# Mutating an antibody Fv against the flagellar protein FliT

A single phenylalanine is the only aromatic side chain in this mostly helical site on FliT from Larsenimonas rhizosphaerae. The rest of the site mixes aliphatic, polar and charged residues.

Target sequence: MNDVEKSYQALVRITNSVLDAADNEDMERLAALRTQHDDAIQAVKAADEAAGTDAEFPDKARVLAFLIAKNEQIAVLLNQNKDHLTRESTRQQQQGKAQKAYLSQSI

Starting Fv: VH: QVQLVQSEAEVKKPGSSVKVSCKASGGFFSSYAISWVRQAPGQGLEWMGGIITINGTTNYAQKFQGRVTITADKSTSTAYMELSSLRSEDTAVYYCARLQSDDANLPESPMKYWGQGTLVTVSS VL: DIQMTQSPSSLSASVGDRVTITCRASQSVSLFLNWYQQKPGKAPKLLIYAATSLNSGVPSRFSGSGSGTDFTLTISSLQPEDFATYYCQQDYSVPLTFGQGTKVEIK

Predicted starting complex, target first:
């Protein structure tokens, strides 16, 4: 698996972990995942920049669509649980919006 | 915590229909897809179809197209699977499972939450 | 439809053994491969998602690897509670499809 594919696999893993933590209202886990989520987003941006527009990742568009849909689901879950999660929910929503914006322009 | 509770076991005659319910509690029903998976005695798992609960969009496996109907009632957080024209080979445990995807054309979500299963026995 | 083929169909192993189960897709499913454990009379239980991500509460002796068409579930040191049937399942495209299952029996 090349560096681009590895970076997207890591982002898929952490995005699903964030979704699971949000779905279970697990504040401690959500906070613990924050740095990993940031790092995975930055790794994807760096790998895409190094590889160019038509990298050796034939399923990239499908994985991008997956990530966008998952971030929308995360945002919905965090907004619905605002009273307990206000600060951390806002940070995760902003990370998700930034990720979605980046990934959408990469399609 | 997300829980999926299914209706009780049923015994049906060939040619009849069965409607199995799956009530979700915990989490946000309108944000998810529900899948139906069956397992005949001593056999593997078989996906039948699913529904995105927010807009009612369904997909069915071709094998069941025309015999299966999957619906959802947001007001009760309940999904239903109805299988018509039952045959003896439809004897199975029917599971509902929750996907974390709101797009039937993009089903990349694990089935993390499963109902307890509903045994449907088809015998004359 | 994407066919999922597991190997072996069954195996016998001793407590402490390393167990490896393979899953082959008839076409690429990218990273979108899940592993489930099922004990008799119980619903399946998610072990691994997105090929390599460990579900919450699953012991670290379970691991997944692979992408594209070839995937592996490994149990590094088999325990008595791991006696079960294991299924792979792709969620890359509808219809969702499962492997035929691998029954793990204790010698």
């Amino acid at each position: 698996m090349n560096d681009v594919e590895k970076s997207y696999q890591a982002l898929v893993r952490i995005t699903n972990s964030v979704l699971d933590a949000a779905d279970n209202e697990d504040m401690e886990r959500l906070a613990a995942l924050r740095t990993q989520h940031d790092d995975a987003i930055q790794a994807v941006k760096a790998a895409d920049e190094a590889a160019g527009t038509d990298a050796e990742f034939p399923d990239k568009a499908r994985v991008l669509a997956f990530l966008i849909a998952k971030n929308e689901q995360i945002a919905v879950l965090l907004n619905q649980n605002k009273d307990h999660l206000t600060r951390e929910s806002t940070r995760q929503q902003q990370q998700g919006k930034a990720q979605k914006a980046y990934l959408s322009q990469s399609i | 915590q997300v829980q999926l509770v299914q209706s009780e076991a049923e015994v049906k005659k060939p040619g009849s229909s069965v409607k199995v319910s799956c009530k979700a509690s915990g989490g946000f029903f309108s944000s998810y897809a529900i899948s139906w998976v069956r397992q005949a005695p001593g056999q593997g798992l078989e996906w039948m179809g699913g529904i995105i609960t927010i807009n009612g969009t369904t997909n069915y496996a071709q094998k069941f197209q025309g015999r299966v109907t999957i619906t959802a009632d947001k007001s009760t957080s309940t999904a239903y699977m109805e299988l018509s024209s039952l045959r003896s080979e439809d004897t199975a445990v029917y599971y509902c499972a929750r996907l974390q995807s709101d797009d039937a054309n993009l089903p990349e979500s694990p089935m993390k939450y499963w109902g307890q299963g509903t045994l449907v026995t088809v015998s004359s | 439809d994407i066919q999922m083929t597991q190997s072996p169909s069954s195996l016998s192993a001793s407590v402490g053994d390393r167990v490896t189960i393979t899953c082959r897709a008839s076409q690429s499913v990218s990273l979108f491969l899940n592993w489930y454990q099922q004990k008799p009379g119980k619903a399946p239980k998610l072990l691994i998602y997105a090929a390599t991500s460990l579900n919450s509460g699953v012991p670290s002796r379970f691991s997944g690897s692979g992408s594209g068409t070839d995937f592996t579930l490994t149990i590094s040191s088999l325990q008595p509670e791991d006696f079960a049937t294991y299924y792979c399942q792709q969620d890359y495209s509808v219809p969702l499809t499962f492997g035929q299952g691998t029954k793990v029996e204790i010698k």

All structures and binding outcomes here were computational predictions, and none was measured. Heavy- and light-chain residues carry the prefixes H: and L:, while target residues, such as that phenylalanine, F66, have none. Numbering runs sequentially along each chain. Each trial was compared with the parent, the best design up to that point.

## Trial 1: H:D102L

H:D102, in CDR-H3, sat close to the like charge of E72. Leucine was predicted to strengthen binding, and the variant became the parent. The new side chain rested against Q73, although L:Y92 lost its contacts with D59. Removing the repulsion while adding nonpolar contact probably explained the gain.

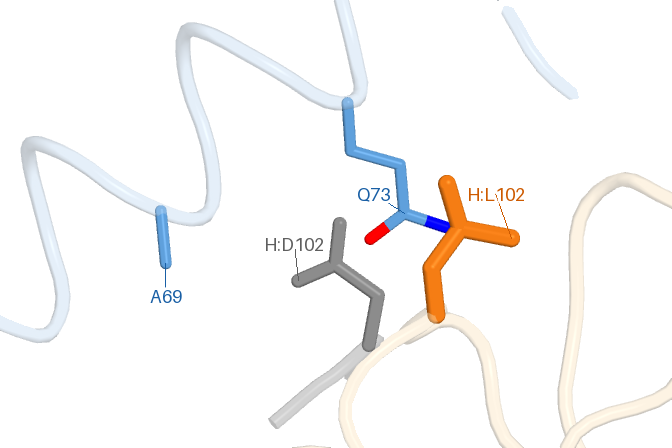
H:D102L near A69 and Q73, with the old side chain in gray, the new one in orange and target residues in blue. Here and below, any dashes link polar atoms that lie close in one sampled model; the description keeps to bonds found in a majority of the models.

## Trial 2: L:S30T and L:Y92F

L:S30 in CDR-L1 lay against D59. L:Y92 in CDR-L3 leaned on R62 and hydrogen-bonded to it through the backbone. The pair scored below the parent and was dropped. No reliable pose emerged, so neither the added methyl at L:30 nor the missing hydroxyl at L:92 could be blamed.

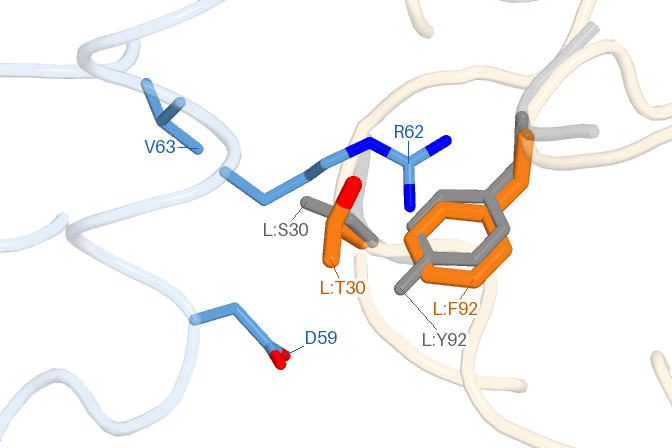
L:S30T and L:Y92F with D59, R62 and V63.

## Trial 3: H:Y32L and H:Q100L

In this parent, H:Y32 in CDR-H1 had no stable target contact, and H:Q100 in CDR-H3 made a backbone hydrogen bond to Q73. The double leucine variant scored above the parent and replaced it.

H:L100 nestled against L19 and D23, with its backbone now bonded to K70, and H:L106 reached R62. H:L32 stayed off the target. Nonpolar contact at H:100 was a plausible contributor, but the mutations were not tested separately.

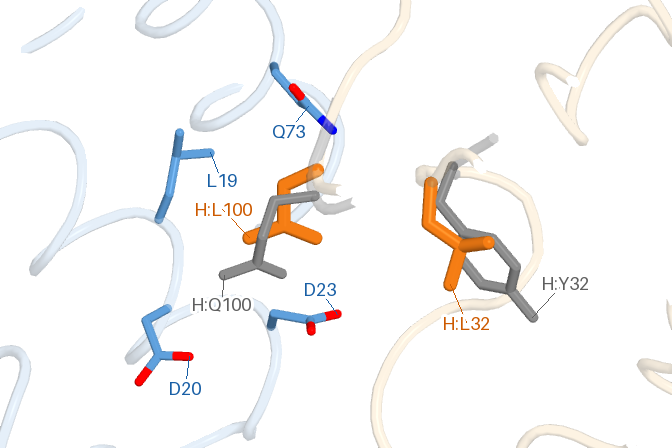
H:Q100L and H:Y32L with L19, D20, D23 and Q73.

## Trial 4: L:Y92G

Glycine removed the ring that L:Y92 laid against R62, beside its backbone bond to the same residue. Predicted binding was essentially unchanged, and the parent stayed. The backbone bond survived, and L:F32 picked up contact with R62 while H:L106 lost it. The ring seemed dispensable, perhaps because its neighbour compensated.

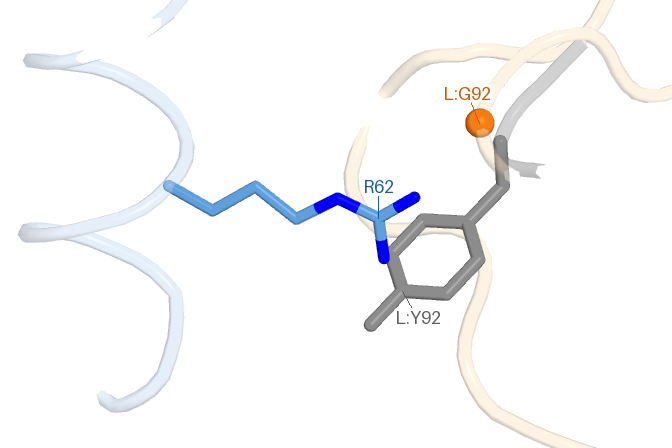
L:Y92G beside R62.

## Trial 5: L:S28G, L:S30K and L:Y92R

L:S28 grazed D59, L:S30 sat against it, and L:Y92 held R62. Together the mutations were predicted to weaken binding sharply, and they were discarded. The model found no dependable pose. Arginine at L:92 may have repelled R62, though this was also another setback involving a larger residue at L:30.

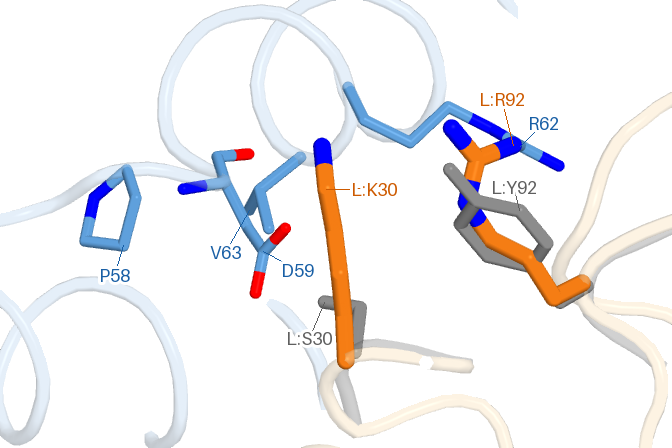
L:S30K and L:Y92R laid onto the earlier design's pose, with P58, D59, R62 and V63.

## Trial 6: H:E108T, H:Y113R and L:A51G

H:E108 formed a salt bridge with R62 and lay against F66. H:Y113 hydrogen-bonded to D20 and N24, and L:A51 skimmed Q9. This variant scored below the parent and was not kept.

H:T108 only brushed F66 and K70, H:R113 hardly reached N24, and L:G51 had no lasting contact. Nearby bonds rearranged, and H:F28 and H:L102 lost contact with L77 and Q73, respectively. Giving up the salt bridge and the tyrosine's bonds probably outweighed the replacements.

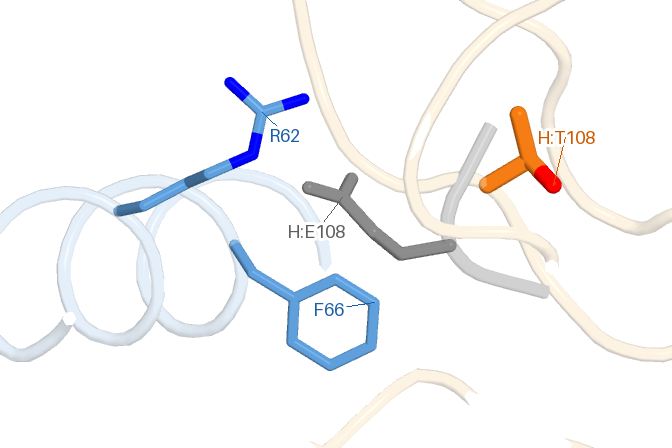
H:E108T with R62 and F66.

## Trial 7: H:G27A

H:G27 in CDR-H1 made only glancing contact with D23. Adding a methyl group was predicted to weaken binding, so glycine stayed. Alanine had no consistent target contact, and H:S30 lost a hydrogen bond to Q80. The loop may have needed glycine's backbone freedom, which contacts alone could not establish.

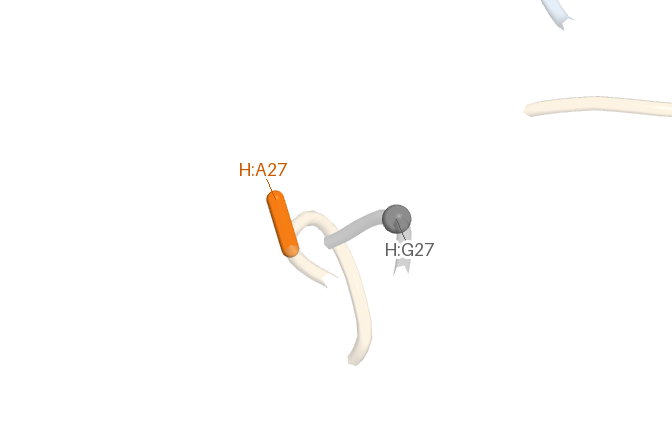
H:G27A with the old binder laid onto the new pose and no target residue close enough to be drawn.

## Trial 8: H:S101G, H:P107I and L:T52Y

H:S101 lightly touched K70 and Q73, H:P107 had no persistent contact, and L:T52 in CDR-L2 hydrogen-bonded to Q9. The combination scored above the parent, and all three mutations were carried forward.

The pose shifted. L:Y52 covered Q9 and V12 and made a backbone bond to R13, H:G101 bonded to D23 through its backbone, and H:I107 remained out of contact. H:L100 gained D20, and H:L102 gained V76 and L77, while hydrogen bonds to K70, Q73 and Q80 were lost. Broader nonpolar contact likely helped, though no one mutation could take the credit.

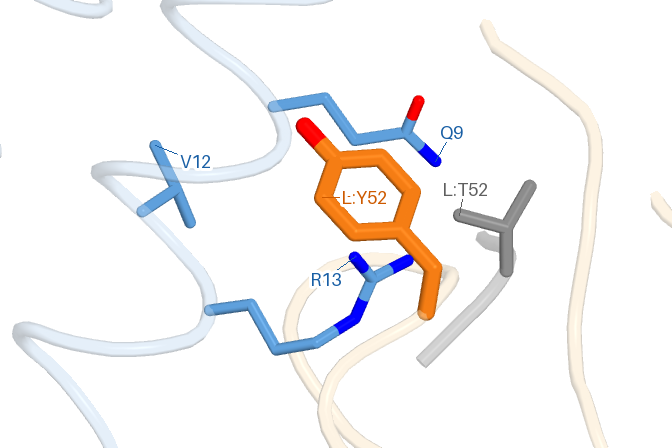
L:T52Y with Q9, V12 and R13.

## Trial 9: H:E108F and L:Y49L

H:E108 paired with R62, contacted F66 and made a backbone bond to K70. The framework residue L:Y49 lay against N16 and hydrogen-bonded to its backbone. The variant scored far below the parent and was set aside.

H:F108 kept the K70 bond and touched R62, but without a salt bridge. L:L49 still met N16 but could not bond to it. L:S53 also lost N16, and L:Y52 lost V12. Nonpolar bulk apparently could not replace these polar interactions.

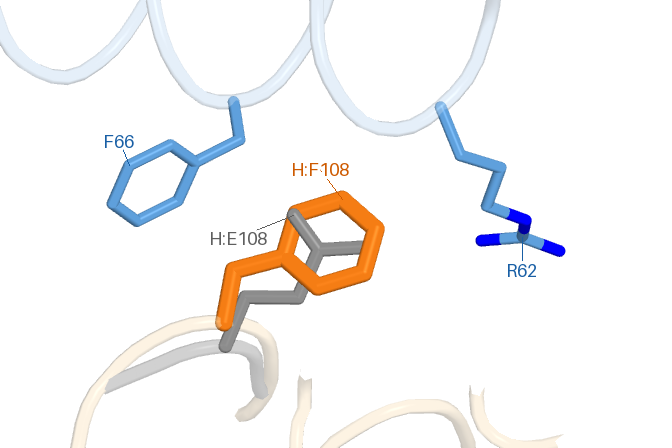
H:E108F with R62 and F66.

## Trial 10: L:S53N

L:S53 in CDR-L2 both touched and hydrogen-bonded to N16. Asparagine scored level with the parent and was not adopted. It preserved those interactions and added contact with R13, including a bond to that residue's backbone. L:Y52 gained a bond to Q9 but lost V12, and L:F32 lost R62, so the changes seemed to cancel.

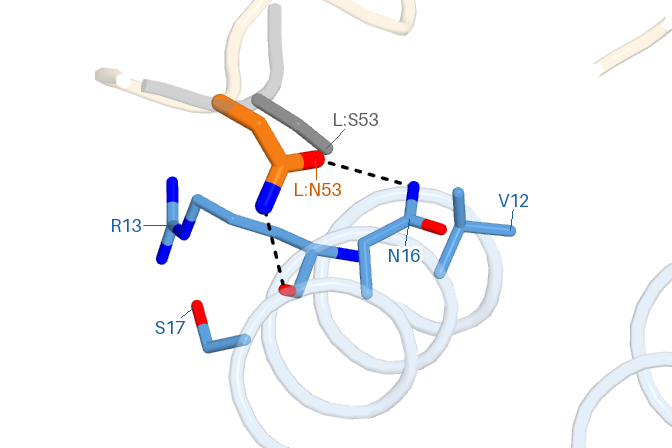
L:S53N with V12, R13, N16 and S17.

## Trial 11: L:L31I

L:L31 in CDR-L1 was only loosely in touch with V12 and V63. Its isomer isoleucine was predicted to strengthen binding, giving a new parent. L:I31 settled against both valines, and L:S30 regained contact with D59. With size and polarity unchanged, branching nearer the backbone probably fitted this hydrophobic patch better.

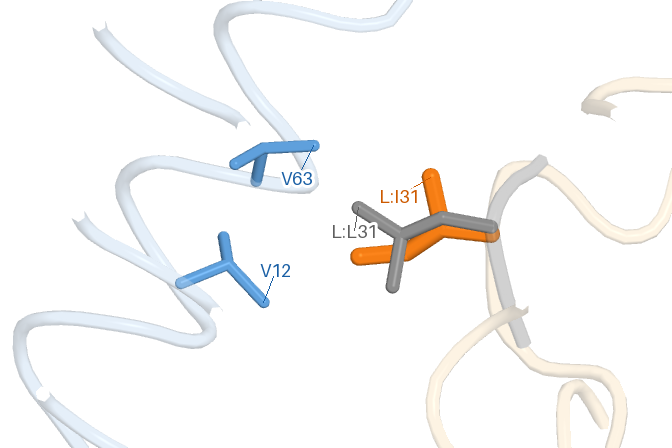
L:L31I with V12 and V63.

## Trial 12: H:D103T

H:D103 in CDR-H3 just skirted K70 and Q73. Threonine made no real difference to predicted binding, and the parent was retained. It only grazed Q73, suggesting that this position was peripheral and its charge contributed little.

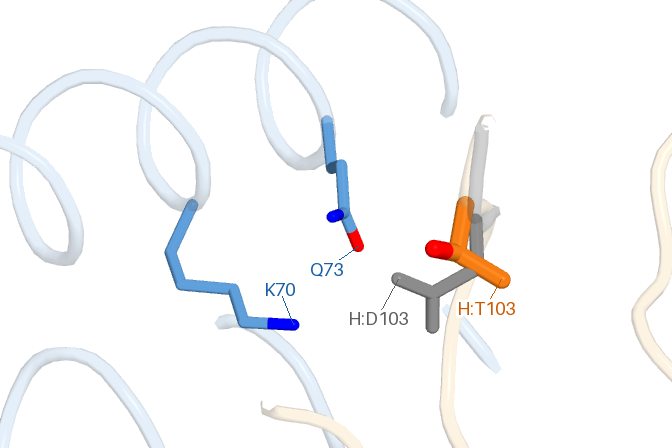
H:D103T with K70 and Q73.

## Trial 13: H:K112Q, H:Y113T and L:I31M

H:K112 formed a salt bridge with D20, H:Y113 hydrogen-bonded to D23 and N24, and L:I31 sat against V12 and V63. A large weakening of binding was predicted, and none of the mutations was kept.

H:Q112 offered D20 only a neutral hydrogen bond, and H:T113 lost touch with the target. The bonds from H:G101 to D23 and L:S56 to D20 disappeared, as did L:Y52's contact with V12. L:M31 kept both valines and reached F66, so the eroded network around the aspartates was the likelier cause.

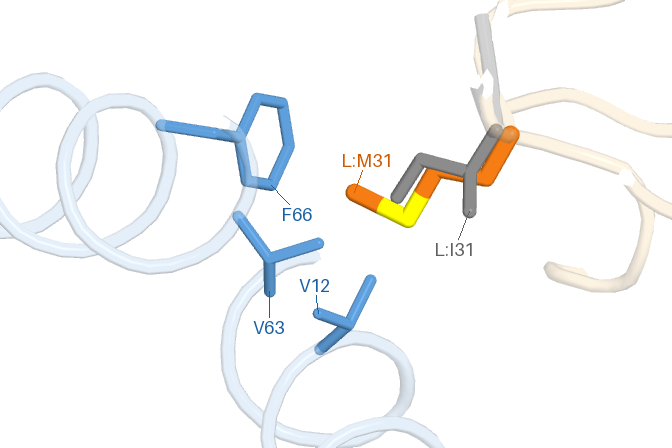
L:I31M with V12, V63 and F66.

## Trial 14: H:L100I

H:L100 lay across D20 and D23. Isoleucine scored below the parent, so leucine remained. H:I100 contacted L19 instead of the aspartates. The swap that helped at L:31 probably gave the wrong shape here, even with a hydrophobic partner available.

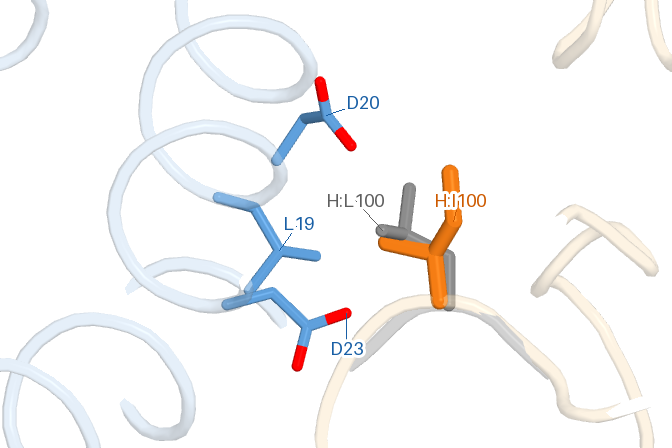
H:L100I with L19, D20 and D23.

## Trial 15: H:R98P and L:I31L

H:R98, at the base of CDR-H3, made a salt bridge with D23, while L:I31 contacted V12 and V63. The pair fell far below the parent's score and was rejected. No trustworthy pose was obtained. Leucine at L:31 was already known to be less favorable, but earlier parents had docked with it. Proline was therefore the main suspect, since it removed the charge and could have distorted the loop.

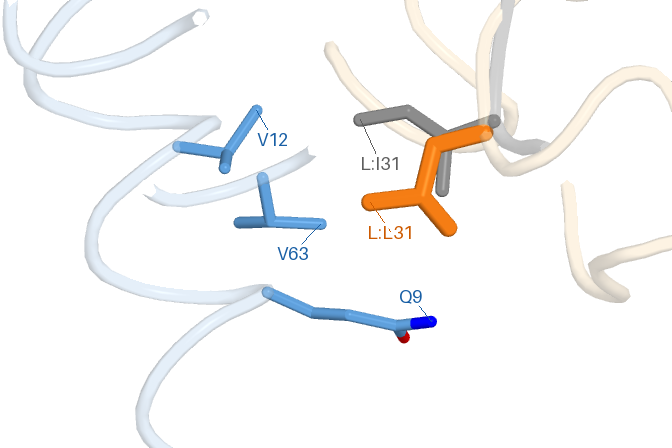
L:I31L with Q9, V12 and V63.

## Trial 16: H:G101Y and L:Y52W

H:G101 made its backbone bond to D23. L:Y52 spread over Q9, V12 and R13, with a backbone bond to R13. The larger residues were predicted to weaken binding greatly, and the parent stood.

L:W52 reproduced the tyrosine's contacts. H:Y101 bonded to N16 and met L19, F66 and K70, but its D23 bond was gone, along with H:R98's salt bridge and H:L100's contacts with D20 and D23. The bulky ring at H:101 probably pushed the loop off the aspartates.

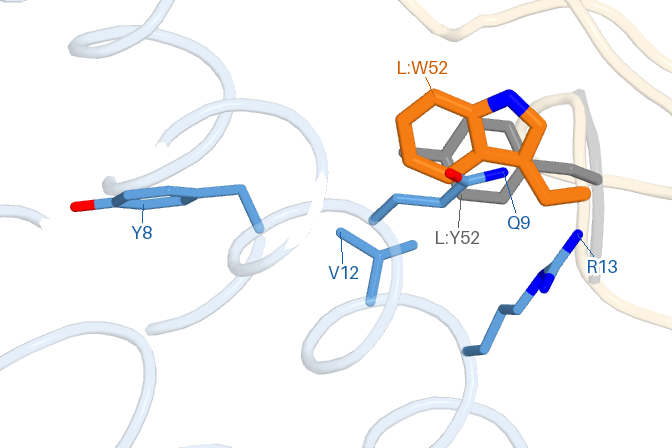
L:Y52W with Y8, Q9, V12 and R13.

## Trial 17: L:S28L and L:Y52R

L:S28 had marginal contact with D59, and L:Y52 covered Q9, V12 and R13. This variant scored far below the parent and was not carried forward.

L:L28 made no sustained contact. L:R52 kept Q9 and R13 but lost V12 and the backbone bond. L:I31 also lost V63, although L:S30 gained a bond to D59. Poorer coverage of the valines and a positive charge beside R13 were plausible causes.

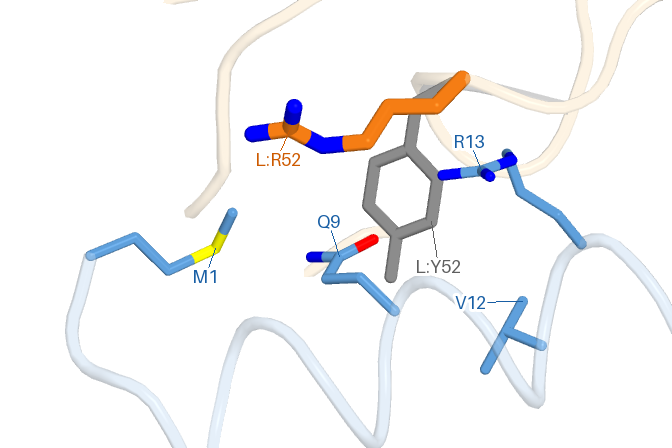
L:Y52R with M1, Q9, V12 and R13.

## What the predictions favor

The best design came from trial 11. It carried H:Y32L, H:Q100L, H:S101G, H:D102L, H:P107I, L:L31I and L:T52Y, and it scored far above the start, with a confidently predicted interface.

Final Fv: VH: QVQLVQSEAEVKKPGSSVKVSCKASGGFFSSLAISWVRQAPGQGLEWMGGIITINGTTNYAQKFQGRVTITADKSTSTAYMELSSLRSEDTAVYYCARLLGLDANLIESPMKYWGQGTLVTVSS VL: DIQMTQSPSSLSASVGDRVTITCRASQSVSIFLNWYQQKPGKAPKLLIYAAYSLNSGVPSRFSGSGSGTDFTLTISSLQPEDFATYYCQQDYSVPLTFGQGTKVEIK

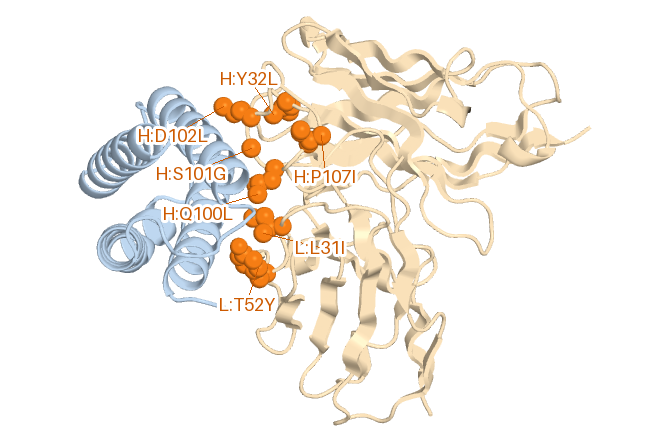
The whole final complex, with the target in pale blue, the binder in pale orange and side chains that differ from the start as orange spheres.

The predictions favored a charged and polar core. H:R98 and H:K112 supplied positive partners for D23 and D20, H:Y113 bonded to D23 and N24, and H:E108 paired with R62 beside F66. N16 was met by hydrogen-bonding side chains: tyrosine at L:49 and serine or asparagine at L:53. Evidence for the salt bridges and both tyrosines came from combined mutations, so their individual worth remained uncertain.

Around that core, the models preferred well-fitted nonpolar residues: leucine at H:100 over D20 and D23, leucine at H:102 against Q73, V76 and L77, and isoleucine at L:31 on V12 and V63. The best design also had an aromatic ring at L:52 over Q9, V12 and R13, and glycine at H:101 next to D23. L:92 tolerated glycine, and H:103 tolerated threonine.

The changes to avoid, by these predictions, were acid near E72, isoleucine at H:100 and alanine at H:27. Less certainly, the same went for bulk at H:101 or L:30, arginine beside R13 or R62, and any trade of a salt bridge for extra surface contact.